Biochemist: A helical tyrosine of the target, a MerR family transcriptional regulator from Porphyromonadaceae, meets both chains of this antibody Fv.

The target sequence is MARRLFHRIKEVAHQLGEPVSTIRYWESVFPQISPQTTPKGVRQYTEKDIETFRAIRYLLREKGMTIEGAISQLNIKKTSLELRSDTLCQLRQIRHQLQALREALD

The starting design is VH: EVQLVQSGAEVKKPGESLKISCKGSGYTFTSHAIGWVRQMPGKGLEWMGIIHPRRSVARYSPSFQGQVTISADKSISTAYLQWSSLKASDTAMYYCARDGSPFFSSGFDIWGQGTMVTVSS VL: DIQMTQSPSTLSASVGDRVTITCRASQSINNRLAWYQQRPGKAPKLLIYKASTLQSGVPSRFSGSGSGTEFTLTISSLQPDDFATYYCQHIDNADPKFTFGQGTKVEIK

A model of the two together, with the target as the first chain:
């Protein structure tokens, strides 16, 4: 299959170029990773999980951050993105309200 | 002043359990990982493992995996190194040491004074 | 796993000498290397991290260089307090692993 919805840990390790033991360790310390499990208890990783692992790898391997530093950086980045998204939604809502008010003043 | 203060010297017999401590002060304990280092008499430094106190998650050197337990109690800013059954070969000096930066790896910048553990019949 | 090998194991020197200690990694470790000093009966003390960054409070006579697999610690003018054992350390912050070299003892001639 050219695209998969779910991956096993061996595939994740292969794509990242990291040992399985390292992937398991990152999962245990990064709260940003919470993979689904099958009814038989087998972990399944989404493409979003893999993207999160890529960000972790970059922060640790390329940027030289500590585990705690990388955790904090990922939280800061998530909070900033969420805040920016909320701001855009609020600005769109304000625009629609102003447009409706302008039309009503006729 | 940033300090790591370790528990006192121990004299034990083979088969006994032991838990030694490392108390951090003068900094935010949960922001820095704590490593444990063994130095056998007349020998070099050996990294045993590290713990991230905020997460209470330890990682071990392969040589020490299953041989010791590393833990932390962040409410009293203390890390622990623990044996369930000591061997004569565990006779050594044990240091705790702090990773120096909460954000970028900078080596072990603060060390405890060491705890001498002697295990003999 | 990455092995760290120091040379020499022991060297004899006099106060005022320039001392160079070498550390070799079995694979490239970029600049992920620290140097420590341990005086007899004392805990180790961090001198240098990231191969060449001097730790705060460490005298400028200490310097580090290298990247990849070959690293050096240099003491430009040996002082009485510098007779000690020196350790290099690979810092793998991601795995994590903190592998020490076997040490280099600097003795008075």
């Amino acid at each position: 299959m050219a695209r998969r919805l779910f991956h096993r840990i061996k595939e994740v390790a292969h794509q990242l170029g990291e040992p399985v033991s390292t992937i398991r360790y990152w999962e245990s310390v990064f709260p940003q990773i919470s993979p689904q499990t099958t009814p038989k208890g087998v972990r399944q990783y989404t493409e979003k999980d893999i993207e999160t692992f890529r960000a972790i790898r970059y922060l640790l391997r390329e940027k030289g951050m500590t585990i705690e530093g990388a955790i904090s950086q990922l939280n800061i980045k998530k909070t900033s993105l969420e805040l920016r998204s909320d701001t855009l939604c609020q600005l769109r809502q304000i625009r629609h309200q102003l447009q409706a008010l302008r039309e009503a003043l006729d | 002043e940033v300090q790591l203060v370790q528990s006192g010297a121990e004299v034990k017999k083979p088969g006994e359990s032991l838990k030694i401590s490392c108390k951090g002060s003068g900094y935010t304990f949960t922001s820095h990982a704590i490593g444990w280092v063994r130095q056998m008499p007349g020998k070099g430094l050996e990294w045993m493992g590290i713990i991230h106190p905020r997460r209470s998650v330890a990682r071990y050197s392969p040589s020490f995996q299953g041989q010791v337990t590393i833990s932390a109690d962040k409410s009293i800013s203390t890390a622990y190194l623990q044996w369930s059954s000591l061997k004569a070969s565990d006779t050594a000096m044990y240091y705790c040491a702090r990773d120096g930066s909460p954000f970028f790896s900078s080596g072990f910048d603060i060390w405890g004074q060491g705890t001498m553990v002697t295990v003999s019949s | 796993d990455i092995q760290m090998t120091q040379s020499p194991s022991t060297l004899s020197a006099s106060v005022g000498d320039r001392v160079t200690i070498t550390c070799r990694a079995s694979q490239s470790i970029n600049n992920r290397l620290a140097w420590y000093q341990q005086r007899p009966g004392k805990a180790p003390k961090l001198l240098i991290y990231k191969a060449s960054t001097l730790q705060s409070g460490v005298p400028s006579r200490f310097s580090g260089s290298g990247s990849g697999t070959e690293f050096t610690l240099t003491i430009s003018s040996l002082q009485p307090d510098d007779f000690a054992t020196y350790y290099c350390q690979h810092i793998d912050n991601a795995d994590p692993k903190f592998t020490f070299g076997q040490g280099t003892k600097v003795e008075i001639k």

Structural biologist: That is Tyr25. Numbering is sequential along each chain; antibody residues carry VH or VL, and the rest are the target's. All structures and outcomes here are computed predictions, not measurements.

Biochemist: What about VH Pro102 to Ser with VL Pro96 to Ala? The first proline, in CDR-H3, makes backbone hydrogen bonds to Thr66 and Gly69; the second, in CDR-L3, rests on Tyr25.

Structural biologist: The variant outperforms the start in silico and becomes the running best. Both positions keep their contacts. VH His52 gains packing on Tyr25 and Val29 and a hydrogen bond to Glu68, while VH Arg54 loses its Glu68 salt bridge. Freer loops may settle better, but neither substitution can be credited alone.

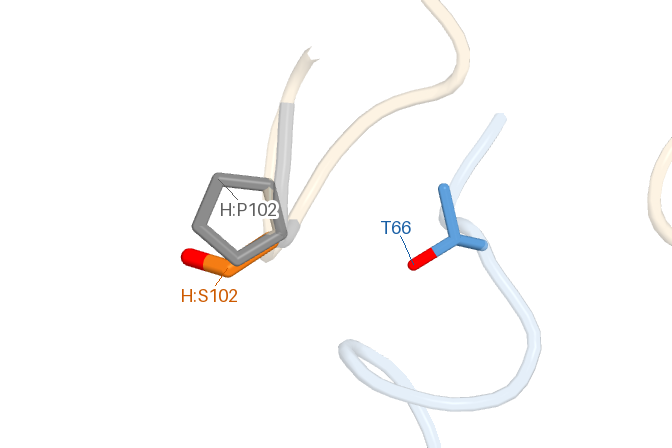
VH Pro102 to Ser near Thr66, with the old side chain gray, the new one orange and the target blue. Each close-up shows one of several predicted models, with close polar atoms joined by dashes; the description keeps to bonds found in a majority of the models.

Biochemist: And VH Ala33 to Arg, in CDR-H1, where alanine grazes Glu68?

Structural biologist: It ranks lower. Arginine only brushes Thr66 and Ile67, and VH His52 comes off Val29. The long side chain probably disturbs its neighbours.

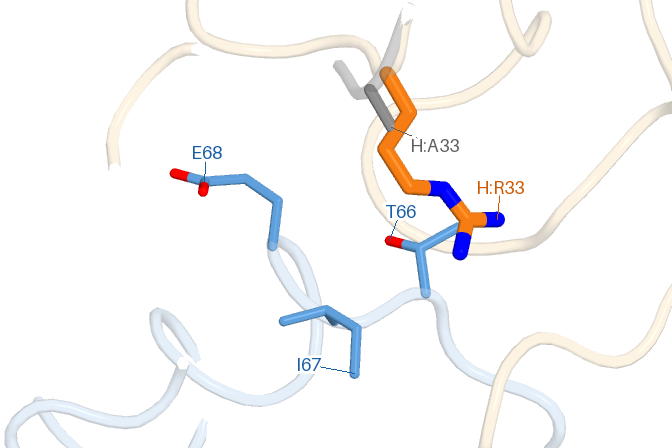
VH Ala33 to Arg, with Thr66, Ile67 and Glu68.

Biochemist: VH Phe104 packs against Met65. What does Phe104 to Tyr do?

Structural biologist: It is predicted to be helpful and is carried forward. Tyrosine makes only glancing contact with Gly64, Met65 and Thr66, so the contacts don't explain the gain.

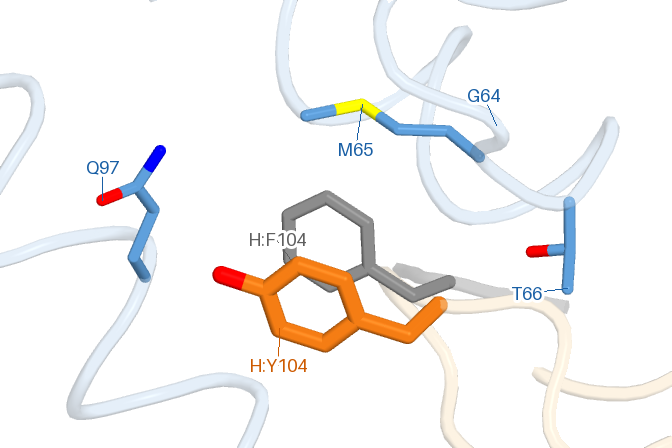
VH Phe104 to Tyr near Gly64, Met65 and Thr66, with the old binder overlaid on the new pose.

Biochemist: How does VH Ala33 to Arg fare in this background, where the alanine backbone hydrogen-bonds to Glu68?

Structural biologist: It underperforms badly in silico. Arginine skims Tyr25 and Ile67, the backbone bond goes, and VH His52 loses both its hydrogen bond and its packing with Tyr25. Crowding again seems likely.

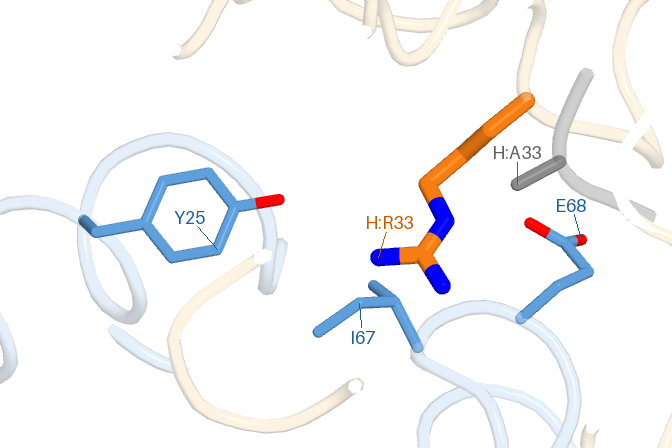
VH Ala33 to Arg, with Tyr25, Ile67 and Glu68.

Biochemist: Take VH His32 to Phe with VL Asp92 to Ile. They lightly touch Glu68 and Arg61, respectively.

Structural biologist: Together they are expected to hurt. Both new residues stay marginal, while VH Ala33 and VH His52 lose hydrogen bonds to Glu68, and VH Arg55 loses one to Glu27. Greasy groups may suit these charged neighbours poorly, though either substitution could be responsible.

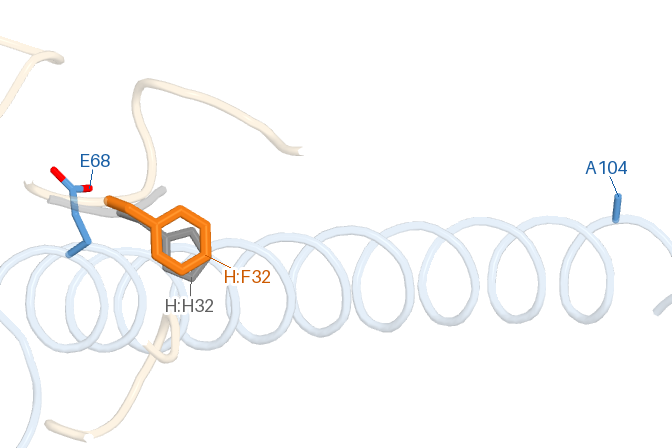
VH His32 to Phe beside Glu68.

Biochemist: What of VH Thr30 to Leu, which starts at the fringe of Glu68?

Structural biologist: The ranking hardly moves, so threonine stays. Leucine is just as peripheral, and losing the VH Ala33 bond to Glu68 carries no evident cost.

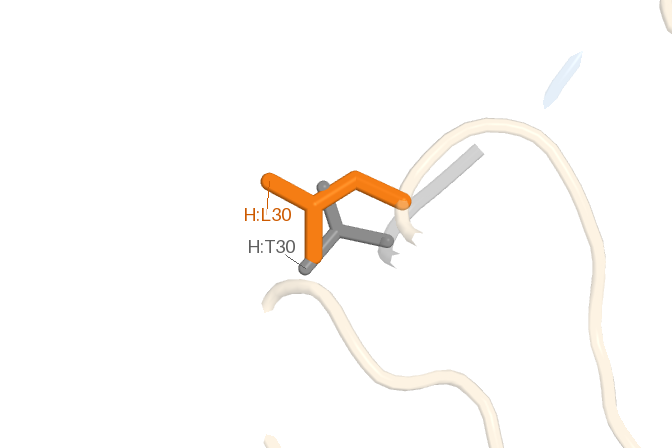
VH Thr30 to Leu, with no target residue close enough to draw.

Biochemist: Consider VH His52 to Lys with VH Ser102 to Leu. The CDR-H2 histidine hydrogen-bonds to Tyr25 and Glu68 and packs on Tyr25, Val29 and Ile67; the serine backbone holds Thr66 and Gly69.

Structural biologist: This variant ranks far lower. The prediction cannot place it reliably, so there are no new contacts to read. A flexible lysine may be a poor stand-in for a compact ring that both packs and hydrogen-bonds, but the leucine could contribute.

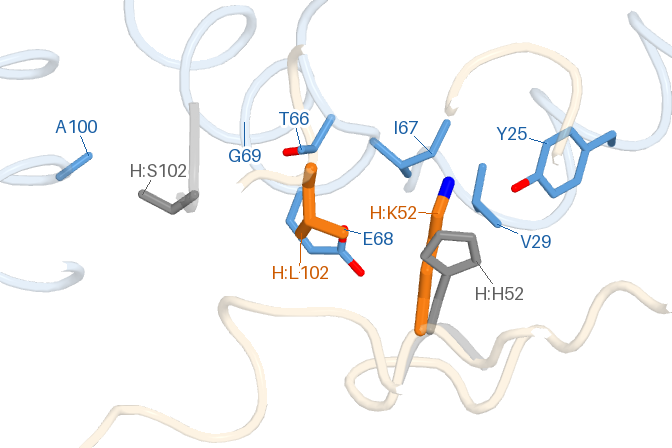
VH His52 to Lys and VH Ser102 to Leu, overlaid on the earlier pose near Tyr25, Val29, Thr66 and Glu68.

Biochemist: And VH Arg55 to His? Arginine bonds to the backbone of Glu27, Ser28 and Phe30 and lies against Val29.

Structural biologist: That is predicted to be harmful. Histidine still packs on Val29 but bonds only to that residue's backbone. It probably lacks the reach and the multiple donors to engage the carbonyls at this helix end.

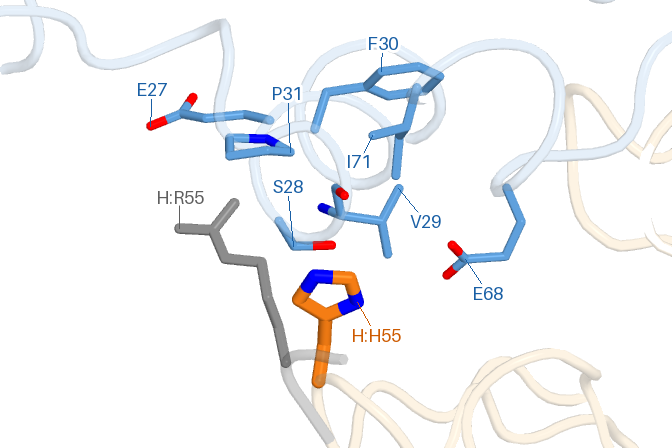
VH Arg55 to His, with Glu27, Ser28, Val29 and Phe30.

Biochemist: VH Asp99, in CDR-H3, just reaches Thr66. What happens with Asp99 to Leu?

Structural biologist: It ranks higher, giving a new running best. Leucine packs on Thr66, VH Phe103 gains packing on Met65 and Gln73, and VL Arg32 bonds to the Glu62 backbone. A nonpolar side chain plausibly suits the threonine's methyl group and avoids the cost of shielding a charge from water.

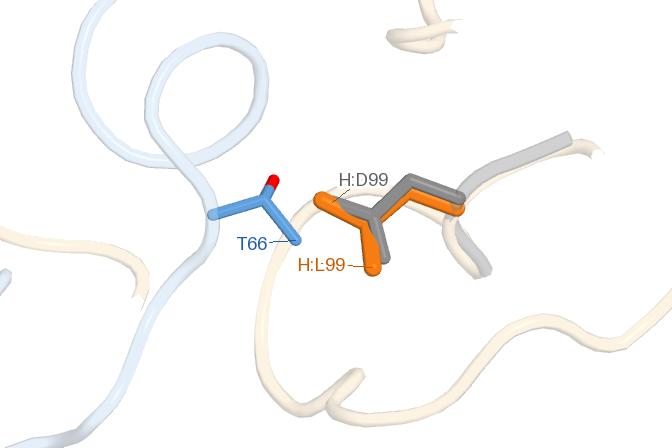
VH Asp99 to Leu beside Thr66.

Biochemist: How about VH Val57 to Ile, where valine sits against Ser28 and Val29?

Structural biologist: It is predicted to be harmless, but brings no gain and isn't kept. Isoleucine covers the same residues, so the extra carbon seems to add little.

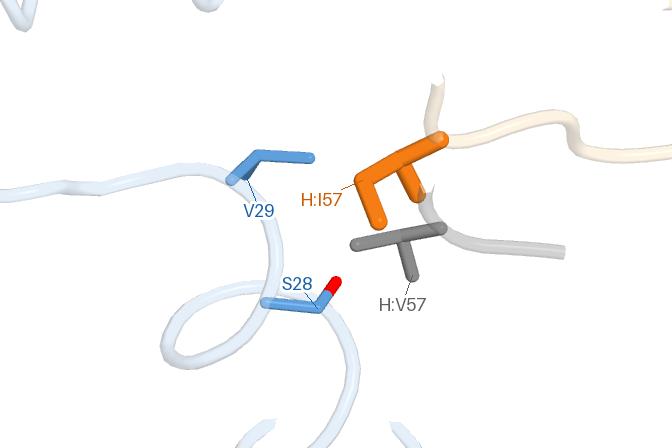
VH Val57 to Ile, with Ser28 and Val29.

Biochemist: And VL Asn93 to Arg? This CDR-L3 asparagine bonds to the backbone of Gly64 and Met65 and packs on Met65 and Thr66.

Structural biologist: The substitution is expected to hurt considerably. Arginine keeps the bonds but loses the Met65 packing. VH Leu99 comes off Thr66, and VL Asp95 ends up near the like-charged Glu18. The larger residue probably upsets the fit around this target loop.

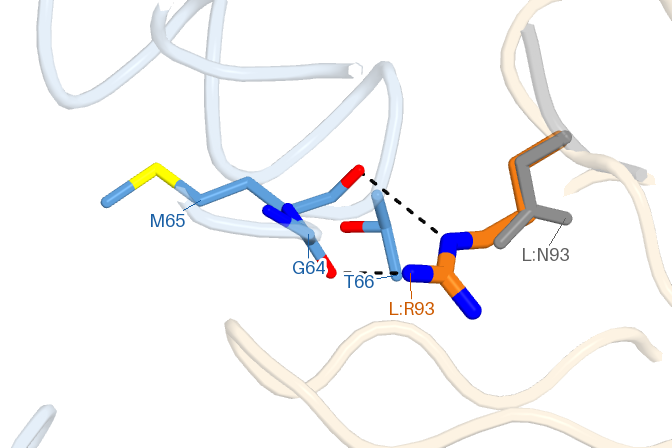
VL Asn93 to Arg near Gly64, Met65 and Thr66, with the old binder overlaid on the new pose.

Biochemist: VH Ser102 now only skirts Met65, Thr66 and Gly69. What does Ser102 to Ile do?

Structural biologist: It ranks level, and serine stays. Isoleucine makes backbone bonds to Thr66 and Gly69, while VH Phe103 loses its packing. Tolerance of bulk here casts suspicion on the lysine in the earlier VH His52 pair, without proving it responsible.

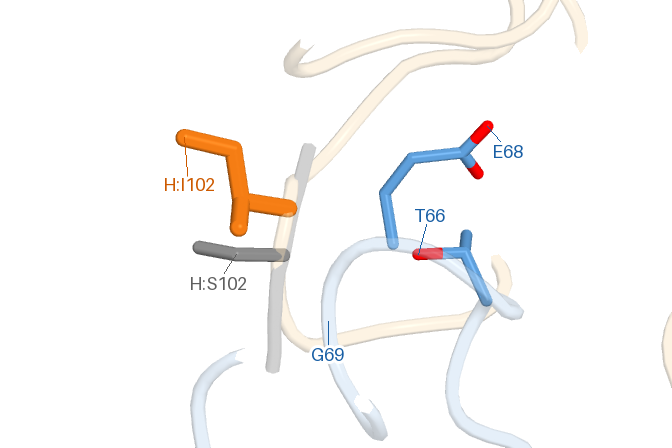
VH Ser102 to Ile, with Thr66, Glu68 and Gly69.

Biochemist: What about VH Arg54 to Tyr with VL Ala96 to Val? Arginine grazes Ile71, and alanine packs on Tyr25.

Structural biologist: The pair underperforms by a wide margin in silico. Tyrosine lies on Pro31 and valine still meets Tyr25, so the contacts offer no explanation, and the two effects can't be separated.

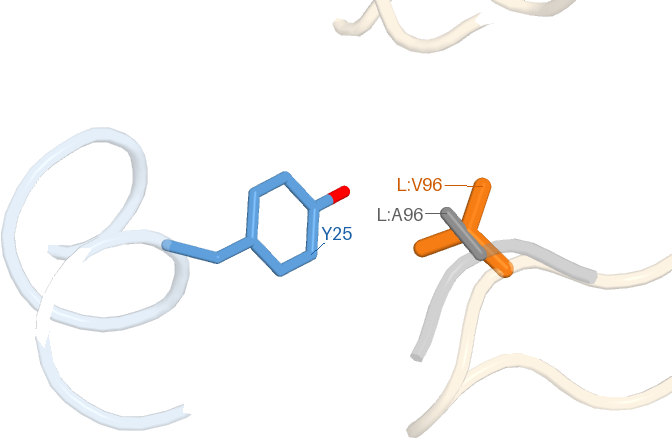
VL Ala96 to Val against Tyr25.

Biochemist: And VH Gly100 to Thr, where glycine scarcely contacts Thr66?

Structural biologist: It comes out about even and is set aside. The threonine backbone bonds to Thr66, and VL Lys50 bonds to the Lys63 backbone. New hydrogen bonds may merely replace ones made with water.

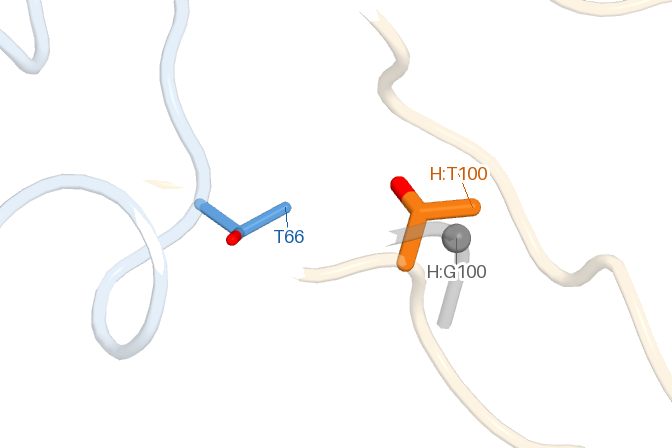
VH Gly100 to Thr beside Thr66.

Biochemist: What about VH Ala33 to Leu, with alanine again only brushing Glu68?

Structural biologist: It ranks lower. Leucine finds no stable target contact, VH His52 loses its Glu68 bond, and VH Leu99 leaves Thr66. Since both arginine and leucine rank below alanine, size looks a likelier problem than charge.

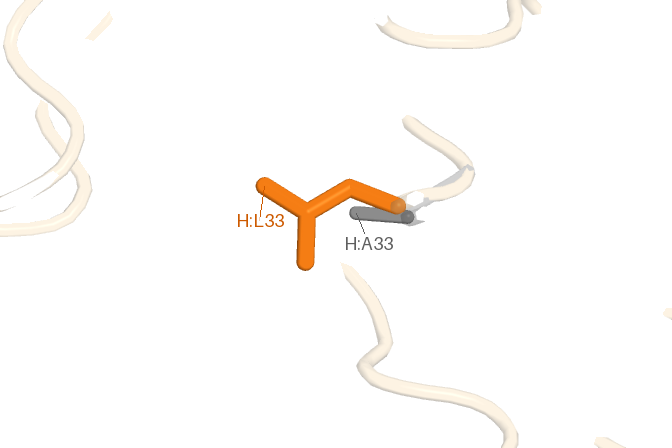
VH Ala33 to Leu, with the old binder overlaid on the new pose and no target residue close enough to draw.

Biochemist: How does VH Arg54 to Gly do, given arginine's slight contact with Ile71?

Structural biologist: It is expected neither to help nor to hurt, and isn't adopted. Glycine makes no lasting contact, so the arginine appears dispensable. Its absence alone is unlikely to explain the earlier tyrosine and valine result.

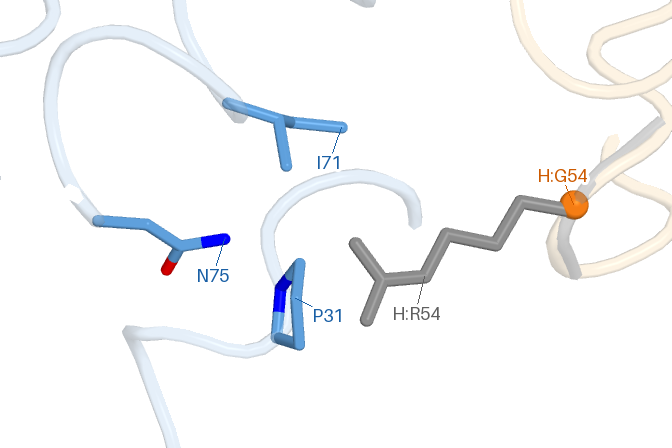
VH Arg54 to Gly, with Pro31, Ile71 and Asn75.

Biochemist: Take VH Ser101 to Arg with VH Phe103 to Met. Serine grazes Thr66, and phenylalanine packs on Met65 and Gln73.

Structural biologist: The variant ties with the running best, which stays. Arginine brushes Thr66, Glu68, Gly69 and Ser72; methionine keeps Met65 but not Gln73. The ring may be unnecessary, unless the two substitutions offset each other.

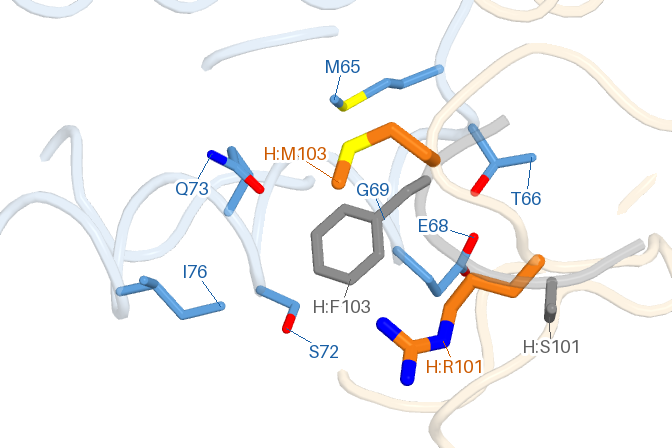
VH Ser101 to Arg and VH Phe103 to Met, with Met65, Thr66, Glu68 and Gln73.

Biochemist: And VL Arg32 to Gln, in CDR-L1? Arginine bonds to the backbone of Arg61 and Glu62.

Structural biologist: The predicted effect is neutral, so arginine remains. Glutamine only skims Leu60, Arg61 and Gly64, suggesting that those bonds contribute little.

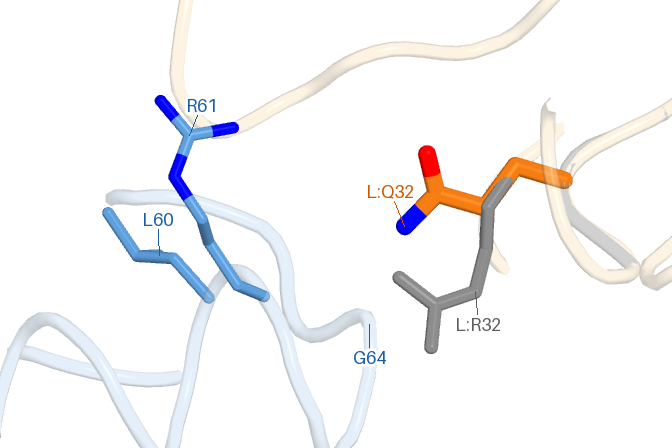
VL Arg32 to Gln near Leu60, Arg61 and Gly64, with the old binder overlaid on the new pose.

Biochemist: Which design is best overall?

Structural biologist: The one combining VH Asp99 to Leu, VH Pro102 to Ser, VH Phe104 to Tyr and VL Pro96 to Ala. It ranks far above the start, with a confidently predicted interface.

Its sequence is VH: EVQLVQSGAEVKKPGESLKISCKGSGYTFTSHAIGWVRQMPGKGLEWMGIIHPRRSVARYSPSFQGQVTISADKSISTAYLQWSSLKASDTAMYYCARLGSSFYSSGFDIWGQGTMVTVSS VL: DIQMTQSPSTLSASVGDRVTITCRASQSINNRLAWYQQRPGKAPKLLIYKASTLQSGVPSRFSGSGSGTEFTLTISSLQPDDFATYYCQHIDNADAKFTFGQGTKVEIK

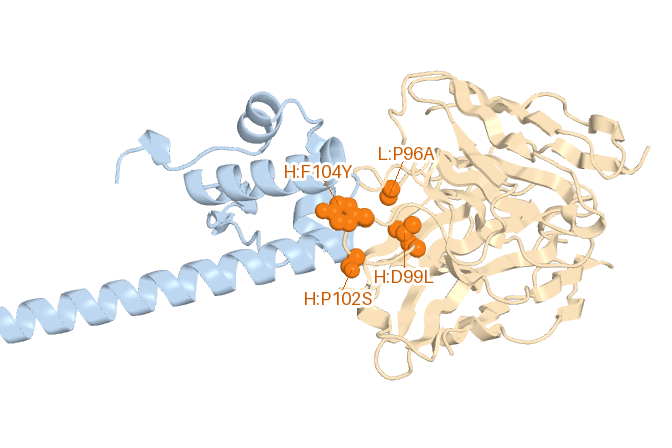
The whole final complex, with the target pale blue, the binder pale orange and the side chains that differ from the start as orange spheres.

Biochemist: What does this target want from a binder?

Structural biologist: On the Tyr25 helix, the predictions favor VH His52 packing and hydrogen-bonding between Tyr25 and Glu68, a long donor at VH Arg55 for the backbone carbonyls, and valine or isoleucine at VH 57. VH Arg59 and VL Ala96 also rest on Tyr25.

Around Met65 and Thr66, they favor nonpolar VH Leu99 and compact, polar VL Asn93, with tyrosine over phenylalanine at VH 104. The modelled interface also has VL Asp92 and VL Asp95 pairing with Arg61, and VL Ala94 bonding to Trp26, though none is varied alone.

They disfavor bulk at VH 33, arginine at VL 93 and histidine at VH 55. A salt bridge from VH Arg54 to Glu68 seems not worth chasing, since it recurs in lower-ranked variants and that side chain can go without predicted cost.